# A nanobody at the surface of a bacterial DUF6917 protein

The target is a bacterial protein containing a DUF6917 domain. The binding site spans several strands and their neighboring loops, mixing small nonpolar residues with polar and charged ones.

Target sequence: MSIAPDKRTVTAVFVKRLRHVRHDRGMTLIPESTRCVRAGDLHELVTTDQTGLSAGSRVDRTGFLGFVEVTRAGVIEAGDVVALPEARVGRVVGFDDCHFPNHYNIIIESTALLTGDHPSVAVEGTVRFEPEAASGRGERP

Starting nanobody sequence: QLQLVESGGGLVQAGGSMRLSCAASRNVDKDEMGWHRQAPGKQRELVAKIFFEVTTYADSVKGRFTISRDNTKNTVYLQMNSLKVEDTAVYYCAAHKSLSNKLYWGQGTQVTVSS

The two are predicted to dock like this:
Amino acid sequence: MSIAPDKRTVTAVFVKRLRHVRHDRGMTLIPESTRCVRAGDLHELVTTDQTGLSAGSRVDRTGFLGFVEVTRAGVIEAGDVVALPEARVGRVVGFDDCHFPNHYNIIIESTALLTGDHPSVAVEGTVRFEPEAASGRGERP
Amino acid sequence: QLQLVESGGGLVQAGGSMRLSCAASRNVDKDEMGWHRQAPGKQRELVAKIFFEVTTYADSVKGRFTISRDNTKNTVYLQMNSLKVEDTAVYYCAAHKSLSNKLYWGQGTQVTVSS
Repeated sequence: MSIAPDKRTVTAVFVKRLRHVRHDRGMTLIPESTRCVRAGDLHELVTTDQTGLSAGSRVDRTGFLGFVEVTRAGVIEAGDVVALPEARVGRVVGFDDCHFPNHYNIIIESTALLTGDHPSVAVEGTVRFEPEAASGRGERP
Repeated sequence: QLQLVESGGGLVQAGGSMRLSCAASRNVDKDEMGWHRQAPGKQRELVAKIFFEVTTYADSVKGRFTISRDNTKNTVYLQMNSLKVEDTAVYYCAAHKSLSNKLYWGQGTQVTVSS
């Protein structure tokens, strides 16, 4: 049984793959756990294997998936499941705005430092930010 | 509280196979789940972990061990093939609820690999 979501799934397409990993990147999660995104916005997807992250946390261990162009607007928030066509790869944990106003870094918790080398990442390939309730059943904090 | 119960351990000859199970008392399909092991006199070490469809393995077990899960049963598995005497350890299931930063451990199950 799925619970009806309280927001729309945001969709985007990769416009550029990134393939690098950093262990000392130095991002900081902003206080806000949500970001409104408009169709046509470009944002960067960054994965981390760090745990226990919250607002103000430093994020050093990063894998870079790439840049995406939003195709369906909405609100991305912490807890959203990040889904590629053949794989759910992580969960949004927060945002970094070190490159504002050019773009945000959307920070995704995973068990590995995933990059655009992942088989499901392709230029023009889809990514979805699924609301936590719509992605399945689970205990909530 | 989340409870984790391991099963499937025991005695096995080198070269053999064994599957460990970890039953969770609540749904864990959105959590990082993992297996760790501790051999006598050694520190506990990561063996494998899974978060959604992303898996990570210790170098010493890559190609021999496979972590998987069945979300309908709230159960995580560790399939261990080509077992070596050095795989002898107590194996612990772990769950990390990342958004709340809470870590849960099972009581462990003994795996003994004899030559």

Both the structures and the binding outcomes here come from computation, not measurement. Residues are numbered sequentially along each chain, without an antibody numbering scheme. Every change is in the binder, and each variant is built on and compared with the running best, initially the starting nanobody.

## The strand edge and the target's tail

E53L + K97Y is less likely to bind, by the model, and is set aside. In CDR2, binder E53 lies against target A87 and R88 and hydrogen-bonds to the R88 backbone. In CDR3, binder K97 forms a salt bridge with target E139. Tyrosine cannot supply that charge, which may matter, but the variant has no reliable placement from which to read new contacts.

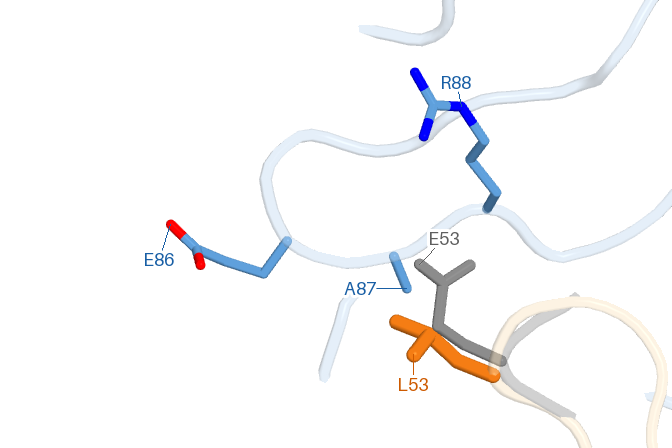
E53L beside target E86, A87 and R88, with the old side chain gray, the new one orange and target residues blue. Each close-up shows one of several predicted models, with close polar atoms joined by dashes; the text goes by what most predictions agree on, which may be fewer bonds.

K30F, in CDR1, makes binding more likely in the model. The lysine rests against target E132, S135 and G136, with hydrogen bonds to R91 and E132. Phenylalanine keeps contact with E132 and S135 and also lies against target V81, R91 and G138. Covering valine and the arginine's hydrocarbon stem plausibly suits a nonpolar ring. Although binder K49 loses contact with target T111, this variant becomes the running best.

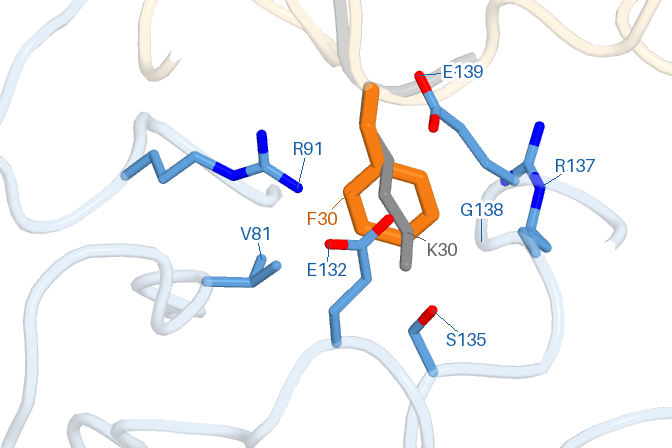
K30F among target V81, R91, E132, S135 and G138.

## CDR2 and its neighbors across the strands

With V54T, the model finds binding less likely, so valine stays. Binder V54 touches target V89, T111 and L114, whereas threonine retains only T111. The backbone hydrogen bond between binder E53 and target R88 also disappears. Because the two side chains are similar in size, the likely problem is a hydroxyl replacing a methyl beside nonpolar residues.

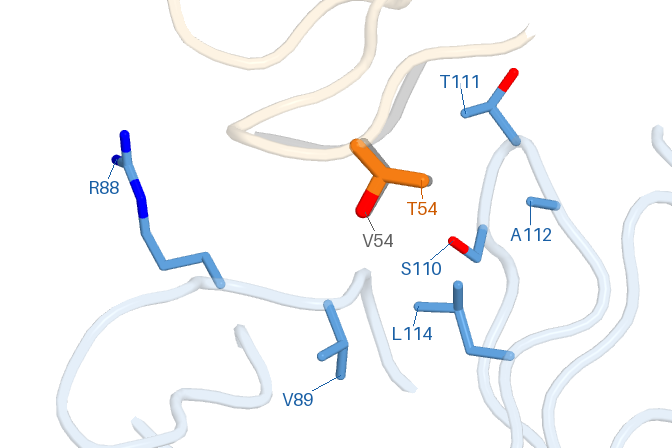
V54T near target V89, T111 and L114.

F51N + N101L is predicted to be far less likely to bind and is dropped. In the running best, binder F51 covers target R91, S110 and T111, while binder N101 meets target G52. The variant cannot be placed with confidence, so the cost of a smaller, polar residue at 51 cannot be separated from that of a nonpolar one at 101.

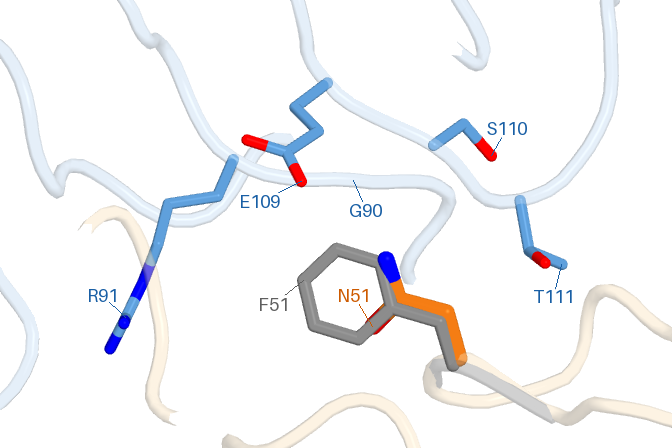
F51N, with the variant overlaid on the earlier pose, near target R91, S110 and T111.

The model also rates F52L + H96G far less likely to bind, and neither change is kept. Binder F52 spreads over target V81, R88 and G90, and binder H96 touches target T51. Removing both rings probably sacrifices contact surface, and glycine may loosen CDR3, though no dependable pose shows what replaces those contacts.

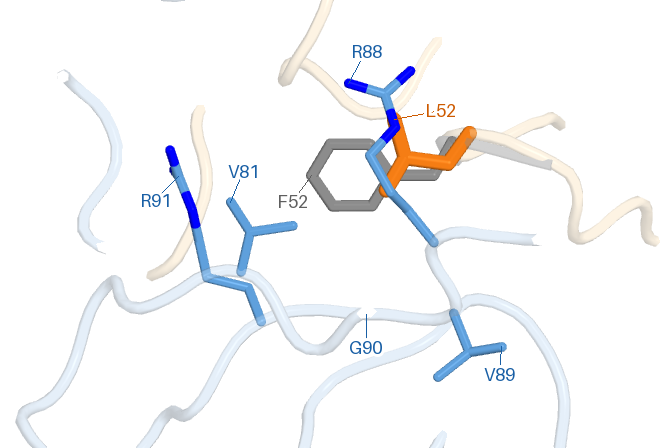
F52L, with the variant overlaid on the earlier pose, beside target V81, R88 and G90.

D29W + F30Y leaves the nanobody far less likely to bind, by the model, and is discarded. Binder D29 pairs with target R137, a salt bridge that tryptophan cannot make. Tyrosine adds a hydroxyl to the ring lying against target V81 and R91. Either the lost charge or the added bulk could hurt, but the new arrangement is uncertain.

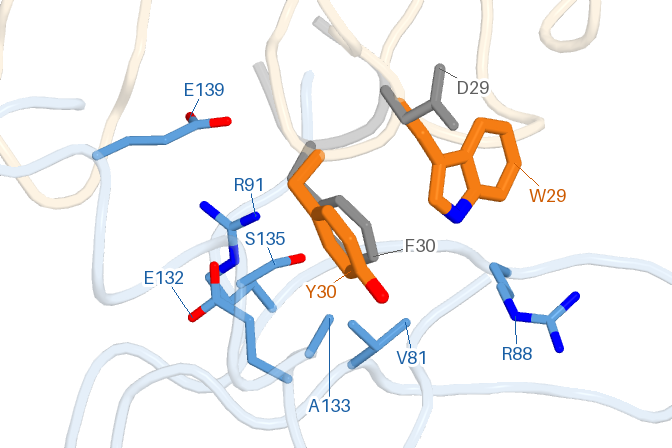
D29W + F30Y near target V81, R88, R91 and E132.

For N27T + F51Y, predicted binding is less likely, and the running best stands. Binder N27 hydrogen-bonds to the backbone of target R137, while threonine finds no lasting partner. At 51, tyrosine keeps target S110 and T111 but exchanges R91 for G90, and binder K49 regains target T111. The lost hydrogen bond and the shifted ring are both possible causes.

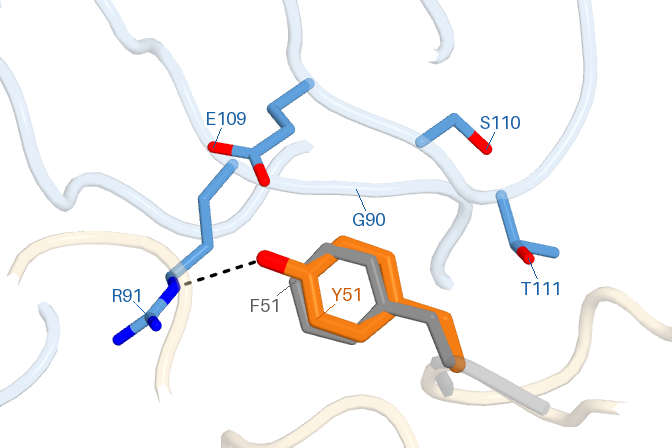
F51Y beside target G90, R91, S110 and T111.

F30E + V54A comes out far less likely to bind in the model and is not retained. It replaces the ring beside target V81 and E132 with an acid and shortens the side chain reaching target V89 and L114. Weakening two nonpolar contacts at once is a reasonable explanation, although there is no trustworthy pose to confirm it.

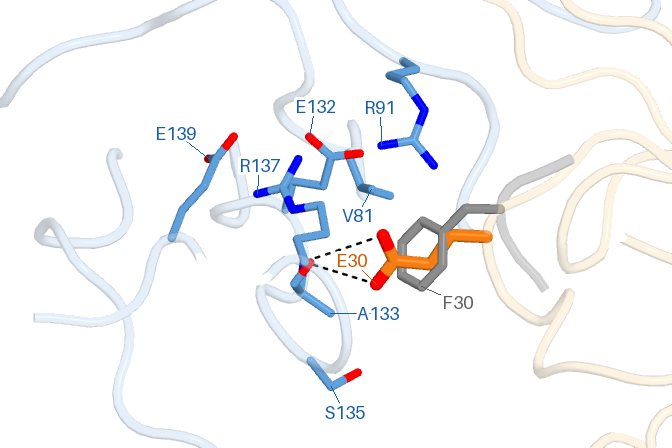
F30E among target V81, R91, E132 and S135.

## Around target E109 and the T51 loop

E32I + F51L is far more likely to bind, by the model, and becomes the running best. Binder E32 hydrogen-bonds to target T111, whereas isoleucine rests against target E109. Leucine at 51 only grazes target G90 and E109 through T111, giving up the ring's firmer contacts.

Around them, binder K49 reaches target T111 and binder L99 reaches target V93. Binder V54 trades packing against target T111 for a backbone hydrogen bond, while binder E53 loses its backbone pairing with target R88. Removing an acid near E109 may relieve repulsion, and leucine may let the loops settle differently, but neither change is tested alone.

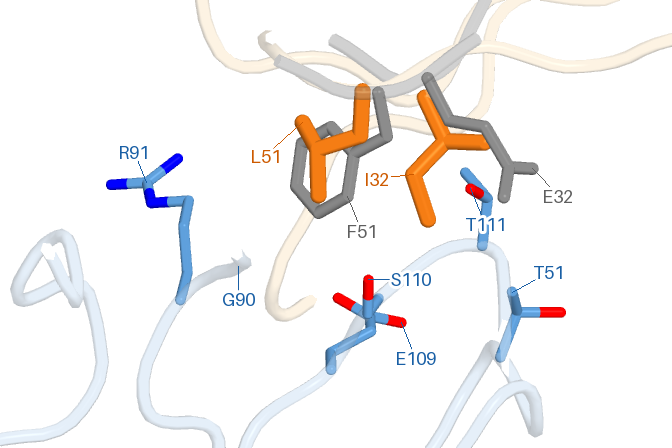
E32I + F51L near target G90, E109, S110 and T111.

D29E + H96Y makes modelled binding more likely, and both changes join the running best. The longer acid at 29 switches its salt bridge from target R137 to R88. Tyrosine at 96 preserves histidine's contact with target T51 and hydrogen bond to the G52 backbone.

Elsewhere, binder N27 and F30 leave target R137, binder E53 exchanges a salt bridge with target R88 for contact with A87, and binder N101 meets target G52. The benefit could come from the new charge pairing, the larger ring or both.

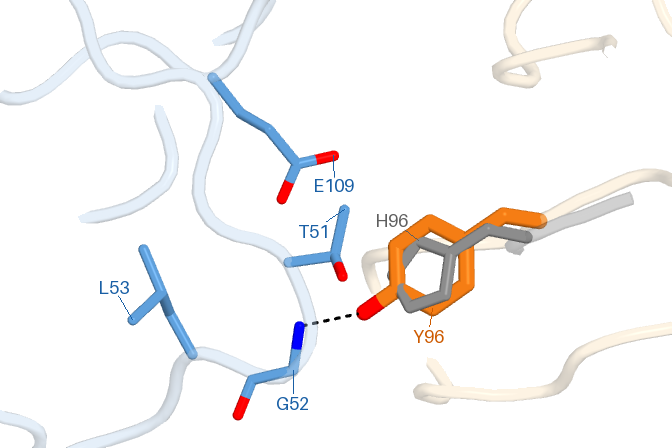
H96Y beside target T51, G52, L53 and E109.

## The nonpolar patches at target V89 and V81

V54D is far less likely to bind, according to the model, and is rejected. Valine sits against target V89 and L114, with its backbone hydrogen-bonded to T111, but aspartate only brushes this region. Binder I32 and E53 also lose packing contacts, though E53 gains a salt bridge to target R88 and binder T56 a hydrogen bond to target T111. Together with V54T, this suggests that the patch disfavors polarity, especially a negative charge.

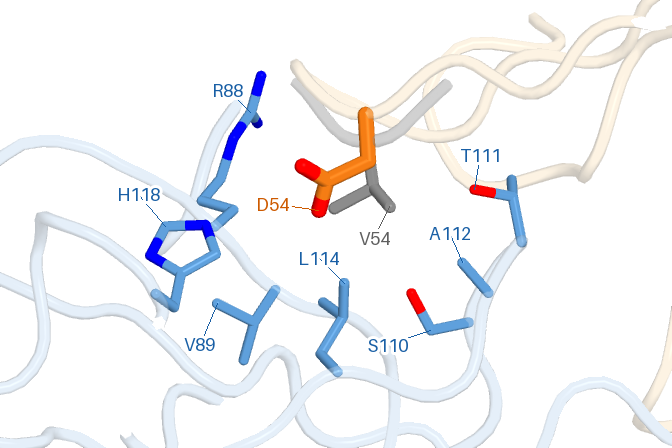
V54D among target V89, T111, L114 and H118.

With F30H + F52D, binding is far less likely by the model, so both phenylalanines stay. They share target V81, with binder F30 also touching target E132 and binder F52 covering target R88, G90 and R91. More polar replacements probably break up this nonpolar cluster, though their positions cannot be predicted reliably.

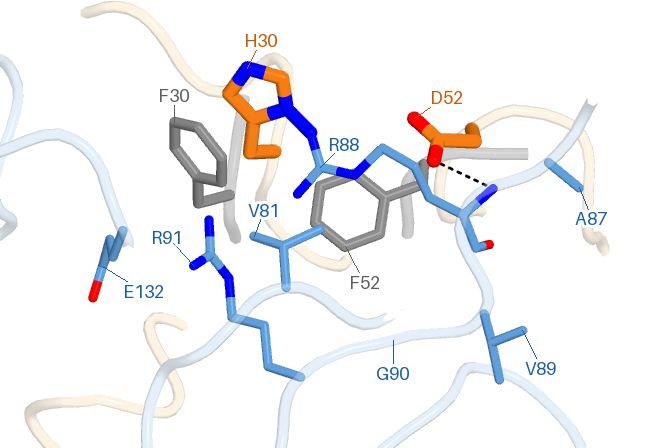
F30H + F52D near target V81, R88, G90, R91 and E132.

E53D + L99I is about as likely to bind as the running best in the model and is not carried forward. Aspartate keeps the contact with target A87 and the hydrogen bond to the R88 backbone, adding a backbone-to-backbone bond there. Binder L99 touches target G79, while isoleucine skims target R91 and E132. These conservative changes may each matter little, or they may offset one another.

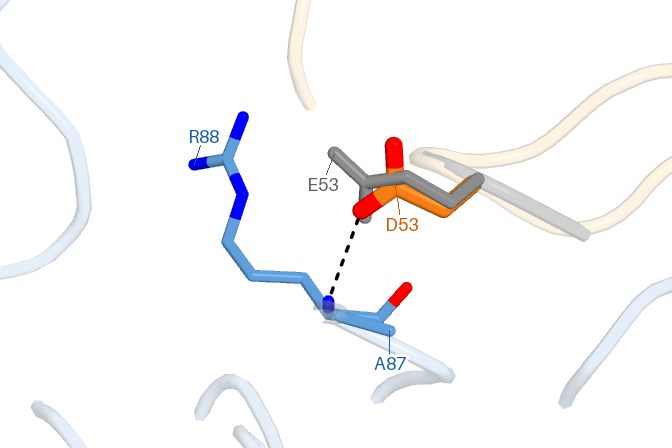
E53D beside target A87 and R88.

The model judges F30W + E53W far less likely to bind, leaving the running best unchanged. Binder W30 retains target V81 and E132 and the backbone hydrogen bond to R91. Binder W53 retains target A87 and R88 and adds H118, while binder L99 gains target R91. The contacts do not explain this result, a reminder that touching more residues need not improve a design.

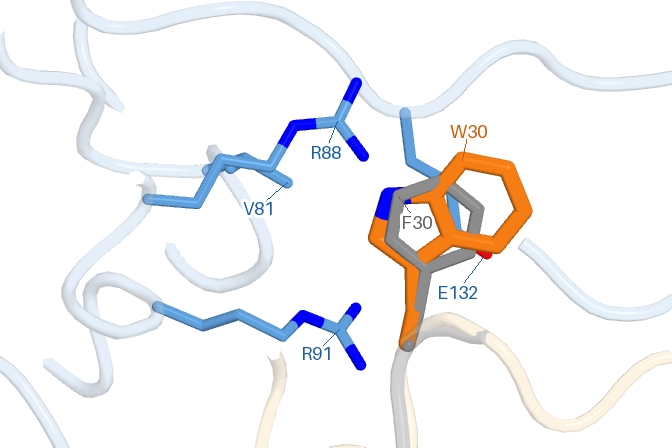
F30W among target V81, R88, R91 and E132.

F30E + V54D is computed to be far less likely to bind and is set aside. Binder E30 gains a salt bridge with target R91 and contacts with A133, but it loses V81 and sits near the like charge of E132. Binder D54 retains only target L114. Binder I32 also leaves target T111, and binder F52 leaves target R91. The salt bridge apparently cannot repay the lost packing and added repulsion.

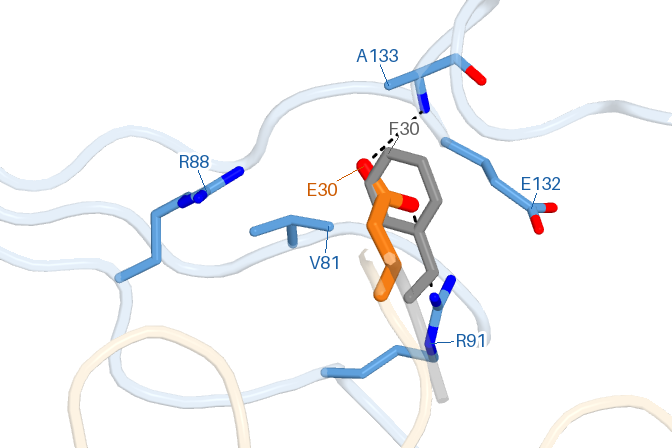
F30E beside target V81, R91, E132 and A133.

For F52D + Y96G, the model again makes binding far less likely, and neither change stays. A short acid replaces the ring over target V81 and G90, and glycine removes the side chain beside target T51. No convincing pose emerges, but the result echoes F52L + H96G and suggests that at least one of these rings is important.

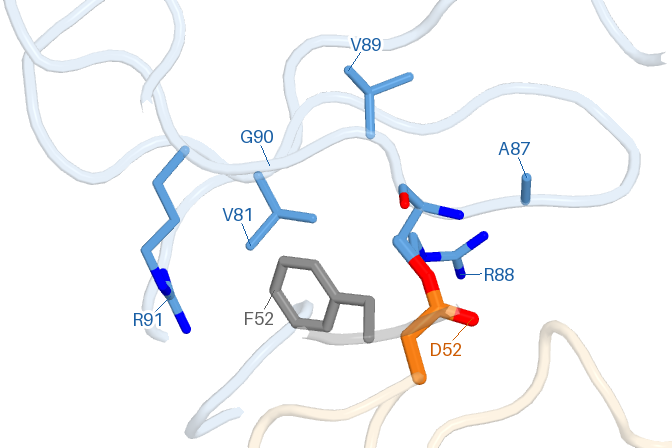
F52D near target V81, R88, G90 and R91.

F52Q + E53W is far less likely to bind, by the model, and is dropped. Glutamine lacks the flat nonpolar face that binder F52 lays over target V81 and G90, while tryptophan adds bulk beside target A87. The new contacts are unresolved, and since E53W appears in another unfavorable pair, position 52 cannot take all the blame.

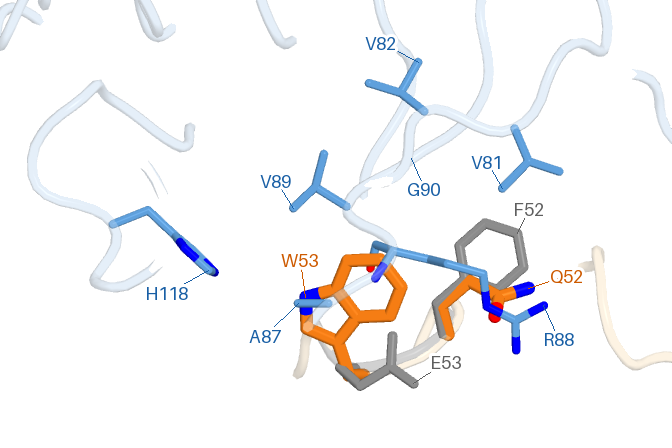
F52Q + E53W, with the variant overlaid on the earlier pose, near target V81, A87, R88 and G90.

## The whole interface

The best design overall carries D29E + K30F + E32I + F51L + H96Y. By the model, it is far more likely to bind than the starting nanobody, and its interface is predicted with confidence.

Final sequence: QLQLVESGGGLVQAGGSMRLSCAASRNVEFDIMGWHRQAPGKQRELVAKILFEVTTYADSVKGRFTISRDNTKNTVYLQMNSLKVEDTAVYYCAAYKSLSNKLYWGQGTQVTVSS

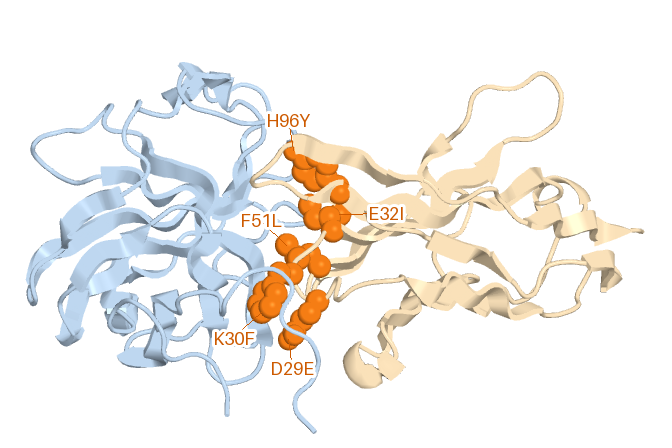
The final complex, with the target pale blue, the binder pale orange and side chains that differ from the start as orange spheres.

The predictions most clearly favor nonpolar side chains at two binder positions tested by single changes: phenylalanine at 30, against target V81, and valine at 54, against target V89 and L114. Paired changes give less direct support for binder F52 over target V81 and G90, and for binder I32 with L51 near target E109 and T111. They also favor the combination of binder E29, paired with target R88, and binder Y96, against target T51 and G52. At binder position 53, either acid appears able to hold the backbone of target R88.

The predictions argue against polar or charged residues at binder position 54, and against combinations that remove the ring at 52 or make 30 larger or more polar. What they favor for this target is closely fitted nonpolar contact, supported by backbone hydrogen bonds and a neighboring salt bridge.